# Nanobody design against a HigA family antidote protein

The target is a bacterial addiction module antidote protein of the HigA family.

Target sequence: MKTRDRRPTSVGEMLKEEFLLPLGLTQREFAEHLGLEVKAINRLVNNKTSISPIMALKIASALGTTPEFWMNLQIANDLWELKNSDIELPRPISA

Starting nanobody, numbered sequentially along the chain: QVQLQESGGGLVQAGGSLRLSCAASGSISGVIYMGWYRQAPGKEREFVATIFSSGSTNYADSVKGRFTISRDNAKNTVYLQMNSLKPEDTAVYYCAVLRPSVRSPVSVDLYWGQGTQVTVSS

Backbone model:
Amino acid sequence: MKTRDRRPTSVGEMLKEEFLLPLGLTQREFAEHLGLEVKAINRLVNNKTSISPIMALKIASALGTTPEFWMNLQIANDLWELKNSDIELPRPISA
Amino acid sequence: QVQLQESGGGLVQAGGSLRLSCAASGSISGVIYMGWYRQAPGKEREFVATIFSSGSTNYADSVKGRFTISRDNAKNTVYLQMNSLKPEDTAVYYCAVLRPSVRSPVSVDLYWGQGTQVTVSS
Repeated sequence: MKTRDRRPTSVGEMLKEEFLLPLGLTQREFAEHLGLEVKAINRLVNNKTSISPIMALKIASALGTTPEFWMNLQIANDLWELKNSDIELPRPISA
Repeated sequence: QVQLQESGGGLVQAGGSLRLSCAASGSISGVIYMGWYRQAPGKEREFVATIFSSGSTNYADSVKGRFTISRDNAKNTVYLQMNSLKPEDTAVYYCAVLRPSVRSPVSVDLYWGQGTQVTVSS
């Protein structure tokens, strides 16, 4: 696991680098297409907020992905961060 | 693996037309979008047009109204109809395909063709 435990691509990085930039879309143009304030897209791109299920549905519809793609990416990032933190976890419940 | 075969480039006079084709083969199920990019000498590669699996299209401002992207789903082929060509359109045109990675549900793979030269003389 250690030799392949890389930080996953963030939701913001994925959206910007693999979709918006290659598609020639500014954050403003994308926000307008979704009926959102540009601030909402900017916060997502800069990893200032987590993607919500409703946002995942909207982005997936616009970009031709599944909404699960975005939600799973968020989950992978959240779990990676926690697994690489000092969090103490409870013991298994005794049988 | 995705393999991309571009064709249709060449030399054309300003005001003329060309139609580029890009046939995709290999592991192509689940393609998210296909598109065209171009790179002129000494410049960065730039977006030209994309078509999504939904059929939705997007164009760079510099080509809107002159270029049309389309696809044939049965042949897994994308086309770029280029009309009213200008010397500024001279570039190597690259086909691109984005698809989900077969190795991870949270990764994508971006594939590029080798490019086809378009030269527009004045």

All structures and binding effects described here are computed, and none has been measured.

## Design 1

Q: P100, in the nanobody's CDR3, makes no consistent contact with the target. What does P100->F do?

A: Predicted affinity increases greatly, and this becomes the parent sequence. F100 rests against target T65 and F69, so its ring probably covers surface that proline left unused.

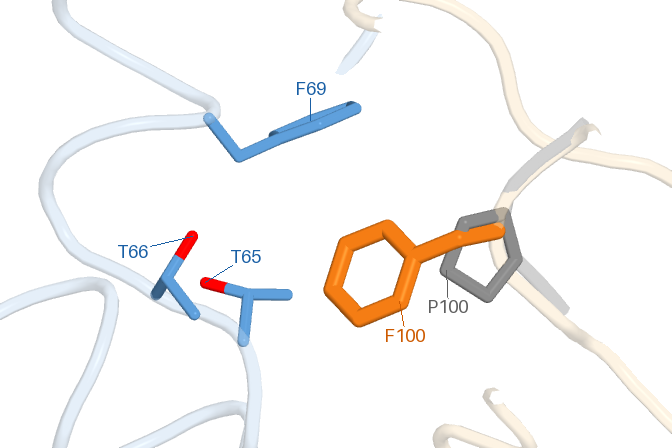
P100->F beside target T65, T66 and F69, with the old side chain gray, the new one orange and target residues blue. In every panel, a dashed line is a polar contact in that particular model; the text goes by what most predictions agree on, which may be fewer bonds.

## Design 2

Q: Nanobody F100 lies against target T65 and F69. How does F100->W compare?

A: It is expected to be a far weaker binder, so F100 stays. No reliable binding pose emerges. Tryptophan is also aromatic, but its double ring may be too large here.

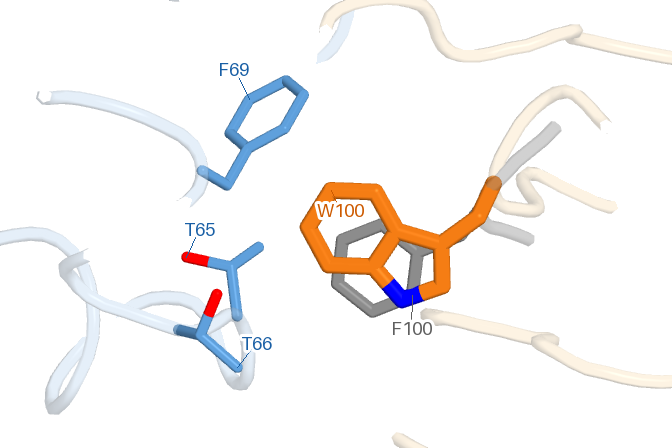
F100->W with target T65, T66 and F69.

## Design 3

Q: CDR3 residue S107 only grazes target M14 and F69. What follows from S107->A?

A: The calculation strongly disfavors it, and serine is kept. The model cannot place the nanobody with confidence. Such light contacts do not explain this, though the hydroxyl might support the loop's shape.

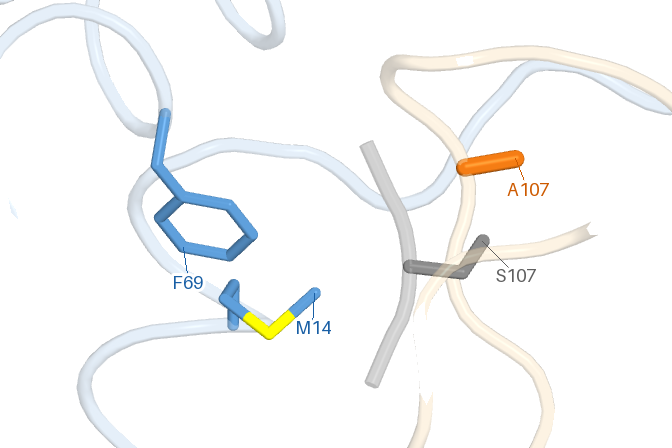
S107->A with target M14 and F69.

## Design 4

Q: Y33, in CDR1, hydrogen-bonds to the backbone of target E18 and touches F19 and L23. What is the effect of Y33->M?

A: This is a much poorer predicted binder and is dropped. Its binding mode is uncertain. Flexible methionine may be unable to reproduce the broad, flat packing of an aromatic ring.

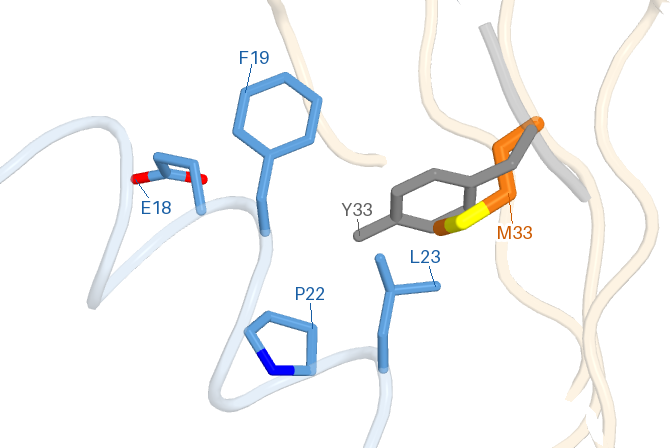
Y33->M, overlaid on the parent's pose, with target E18, F19, P22 and L23.

## Design 5

Q: V106, in CDR3, sits against target N72 and L73. How does V106->D fare?

A: Predicted affinity decreases sharply, leaving the parent sequence unchanged. No dependable complex is found, perhaps because burying a carboxylate beside leucine costs it favorable contact with water.

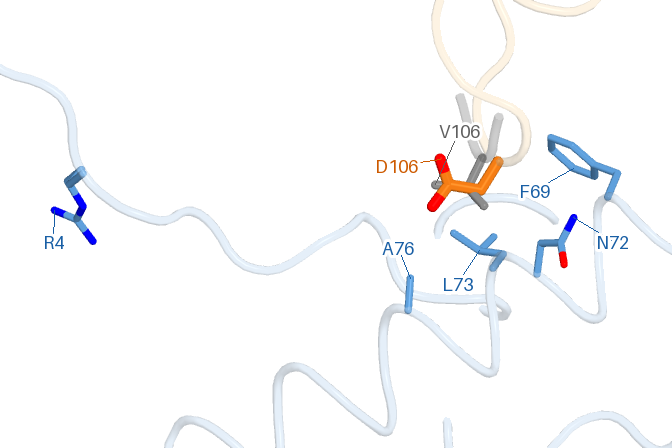
V106->D with target R4, F69, N72, L73 and A76.

## Design 6

Q: CDR3 residue L110 has no lasting contact with the target. Does L110->D matter?

A: It is expected to hurt badly and is not retained. The pose becomes uncertain, which target contacts cannot account for. Leucine may help hold CDR3 against the nanobody's own body.

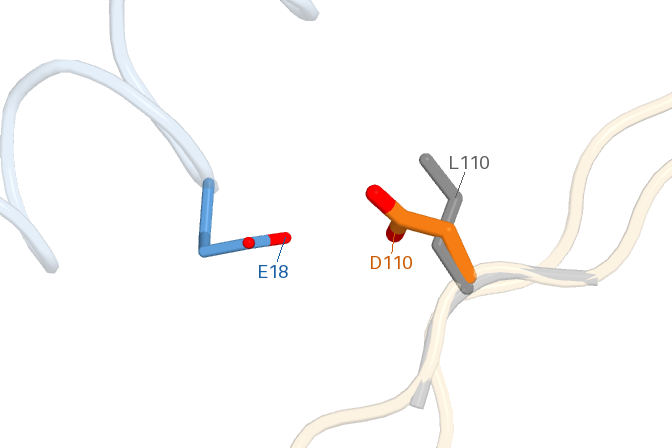
L110->D, overlaid on the parent's pose, near target E18.

## Design 7

Q: S104, also in CDR3, makes no regular target contact. What happens with S104->W?

A: A far weaker binder is expected, so serine remains. The prediction yields no trustworthy pose. No lost contact explains this, but a bulky ring could disturb the loop.

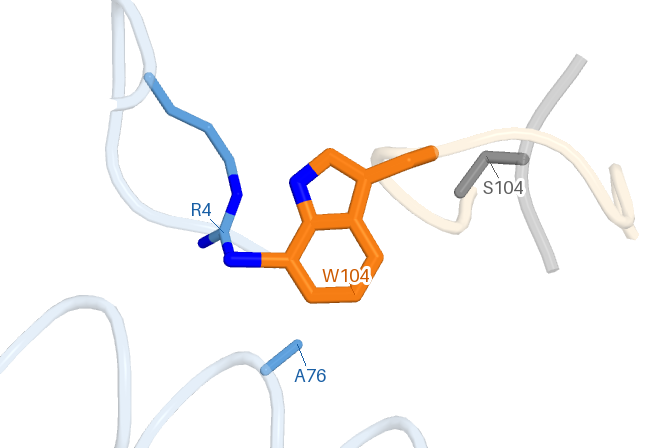
S104->W near target R4 and A76.

## Design 8

Q: Nanobody F100 contacts target T65 and F69. What about F100->E?

A: The replacement is heavily disfavored by the calculation and discarded. No convincing complex forms in the model. Charged glutamate is probably a poor substitute for a ring on this uncharged patch.

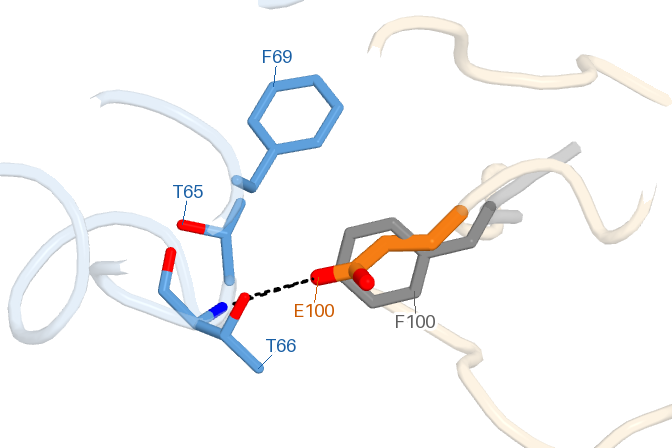
F100->E with target T65, T66 and F69.

## Design 9

Q: CDR1 residue I32 touches target F19, G64 and T65, while nanobody V106 touches target N72 and L73. What does I32->H/V106->Q do?

A: The pair gives a much poorer predicted binder, and neither replacement is kept. The pose is unresolved. Both make a hydrophobic contact more polar, but this design cannot separate their effects.

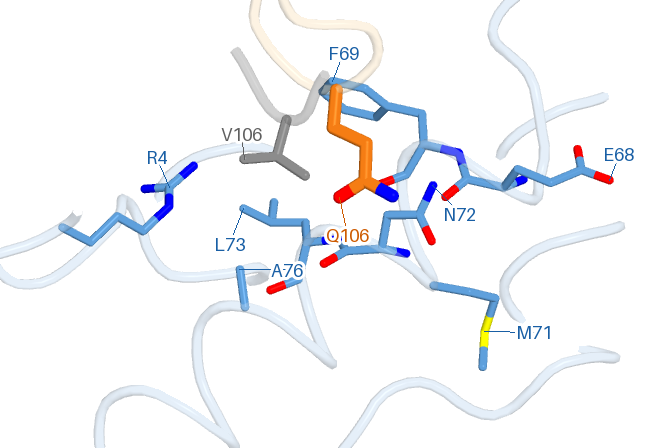
The V106->Q replacement, overlaid on the parent's pose, near target F69, N72 and L73.

## Design 10

Q: N58, in CDR2, hydrogen-bonds to the backbone of target L23. How does N58->R compare?

A: It is expected to be a stronger binder and becomes the parent sequence. R58 keeps that bond, adds one to the backbone of target G24, lies along L23 and L25, and forms a salt bridge with E29. Arginine's length and positive charge likely suit this loop and the acid beyond it. Elsewhere, nanobody V108 gains contact with target M14, while nanobody F47 loses target G24.

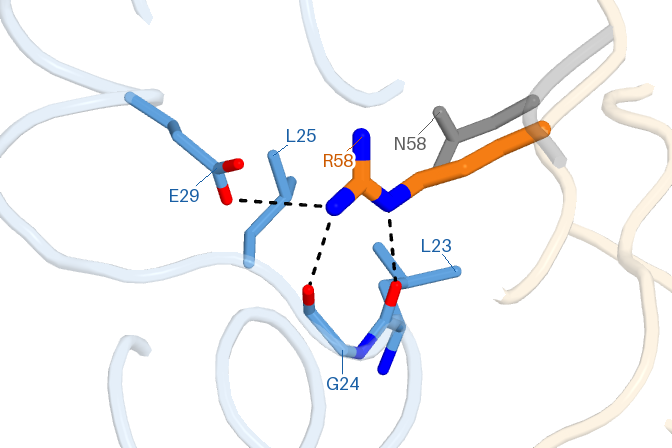
N58->R with target L23, G24, L25 and E29.

## Design 11

Q: CDR2 residue T50 rests on target L23. What comes of T50->W?

A: Predicted affinity decreases, so threonine stays. W50 still touches target L23 and adds a hydrogen bond to its backbone, and nanobody F47 regains target G24. However, nanobody Y33 loses target F19, suggesting that the large ring unsettles neighboring packing.

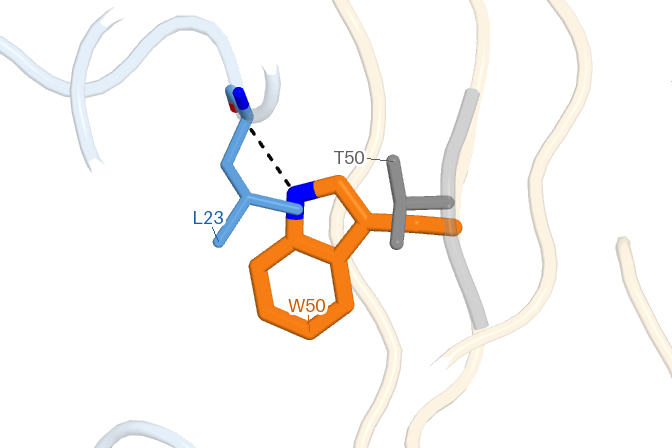
T50->W with target L23.

## Design 12

Q: L98, in CDR3, contacts target F19. What is the effect of L98->I?

A: It is expected to hurt considerably and is set aside. The nanobody shifts position, and I98 has no consistent target contact. Isoleucine branches closer to the backbone than leucine, which may restrict its reach or alter the loop.

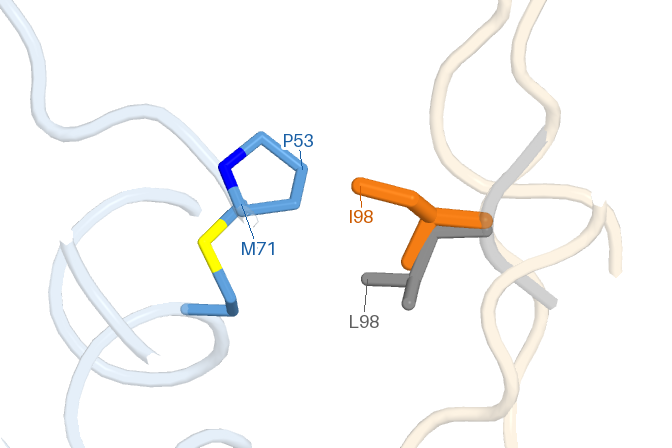
L98->I, with the parent overlaid on the new pose, near target P53 and M71.

## Design 13

Q: Nanobody I32 touches target F19 and T65, and nanobody Y33 meets target F19, L23 and the E18 backbone. How does I32->F/Y33->V fare?

A: The calculation strongly disfavors the pair, and the parent sequence stands. No reliable pose is found. Crowding at 32, loss of the ring at 33, or both could be responsible.

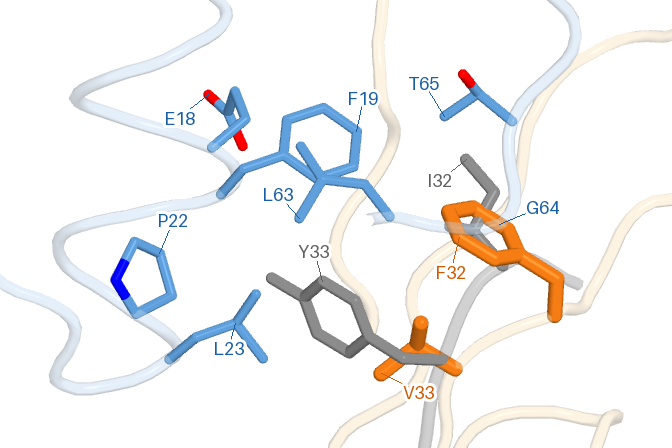
I32->F/Y33->V, overlaid on the parent's pose, with target E18, F19, L23 and T65.

## Design 14

Q: Nanobody F100 lies on target T65 and F69, and nanobody V108 on target M14, E18 and F69. What does F100->G/V108->T do?

A: This is expected to be a much weaker binder and is not carried forward. Its placement is uncertain. Glycine removes a ring and threonine adds a hydroxyl, so either could erode the nonpolar packing around target F69.

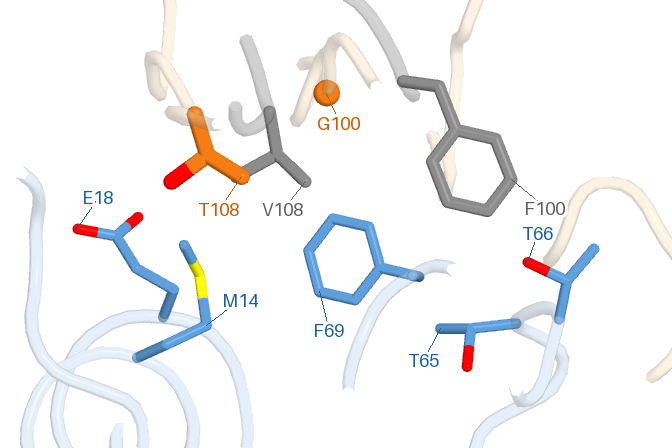
F100->G/V108->T with target M14, E18, T65 and F69.

## Design 15

Q: Nanobody I32 contacts target F19 and T65. What happens with I32->H alone?

A: Predicted affinity decreases steeply, and isoleucine is retained. The model settles on no clear pose. A polar, flat ring probably fits poorly here. This replacement could therefore explain Design 9 by itself, leaving the effect of V106->Q unknown.

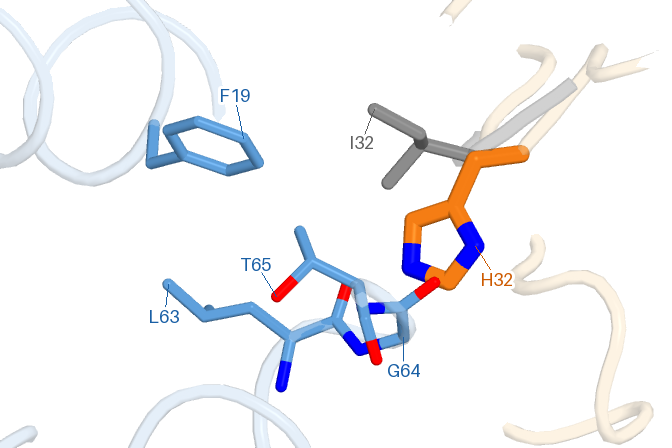
I32->H, overlaid on the parent's pose, with target F19, L63, G64 and T65.

## Design 16

Q: Nanobody Y33 bonds to the target's E18 backbone and touches F19 and L23, while nanobody L98 touches target F19. What follows from Y33->F/L98->K?

A: The result is a far better predicted binder, and both replacements are kept. F33 loses the hydrogen bond but still meets target F19 and L23. K98 gives up target F19, instead bonding to the E18 backbone and forming a salt bridge with its side chain. Nanobody V108 trades target M14 for F19. Lysine plausibly takes over the polar role of tyrosine and adds charge pairing, although neither replacement is tested alone.

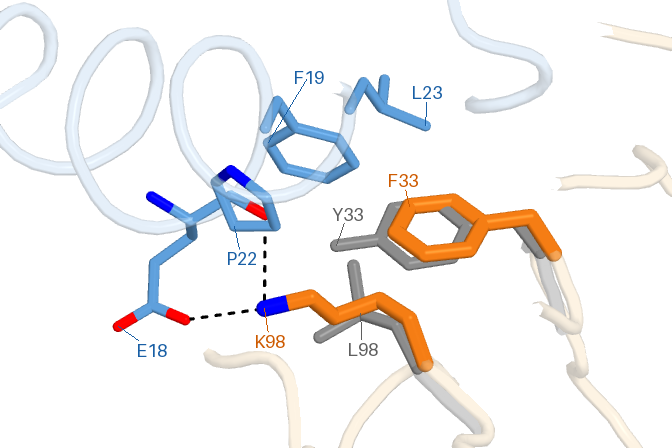
Y33->F/L98->K with target E18, F19, P22 and L23.

## What the target wants

Design 16 is the best overall, carrying Y33->F/N58->R/L98->K/P100->F. It has a confidently modelled interface and is expected to be a far stronger binder than the starting nanobody.

Final sequence: QVQLQESGGGLVQAGGSLRLSCAASGSISGVIFMGWYRQAPGKEREFVATIFSSGSTRYADSVKGRFTISRDNAKNTVYLQMNSLKPEDTAVYYCAVKRFSVRSPVSVDLYWGQGTQVTVSS

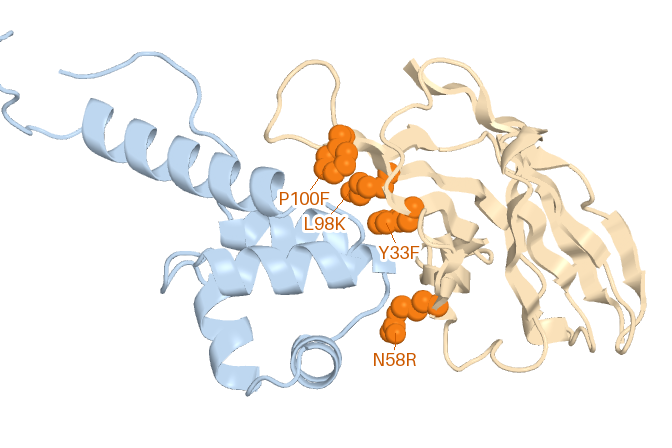
The final complex, with the target pale blue, the nanobody pale orange and side chains that differ from the start as orange spheres.

The predictions favor nonpolar cover for target F19, L23, F69 and L73. On the nanobody, that means isoleucine at 32, an aromatic ring at 33, phenylalanine at 100 and the valines retained at 106 and 108. Compact T50 is preferred to tryptophan beside target L23. Nanobody Y37, F47 and F52 complete the contact around target P22, L23, G24 and L63, but are never varied.

Long, positive side chains are favored where they can reach both an acid and backbone: nanobody R58 for target E29 and the L23–G24 backbone, and K98, in combination with F33, for target E18.

The calculations argue against acids at nanobody positions 100, 106 and 110, tryptophan at 50, 100 and 104, histidine at 32, methionine at 33 and isoleucine at 98. They also favor keeping S104, S107 and L110, which may shape CDR3 despite making little or no contact with the target.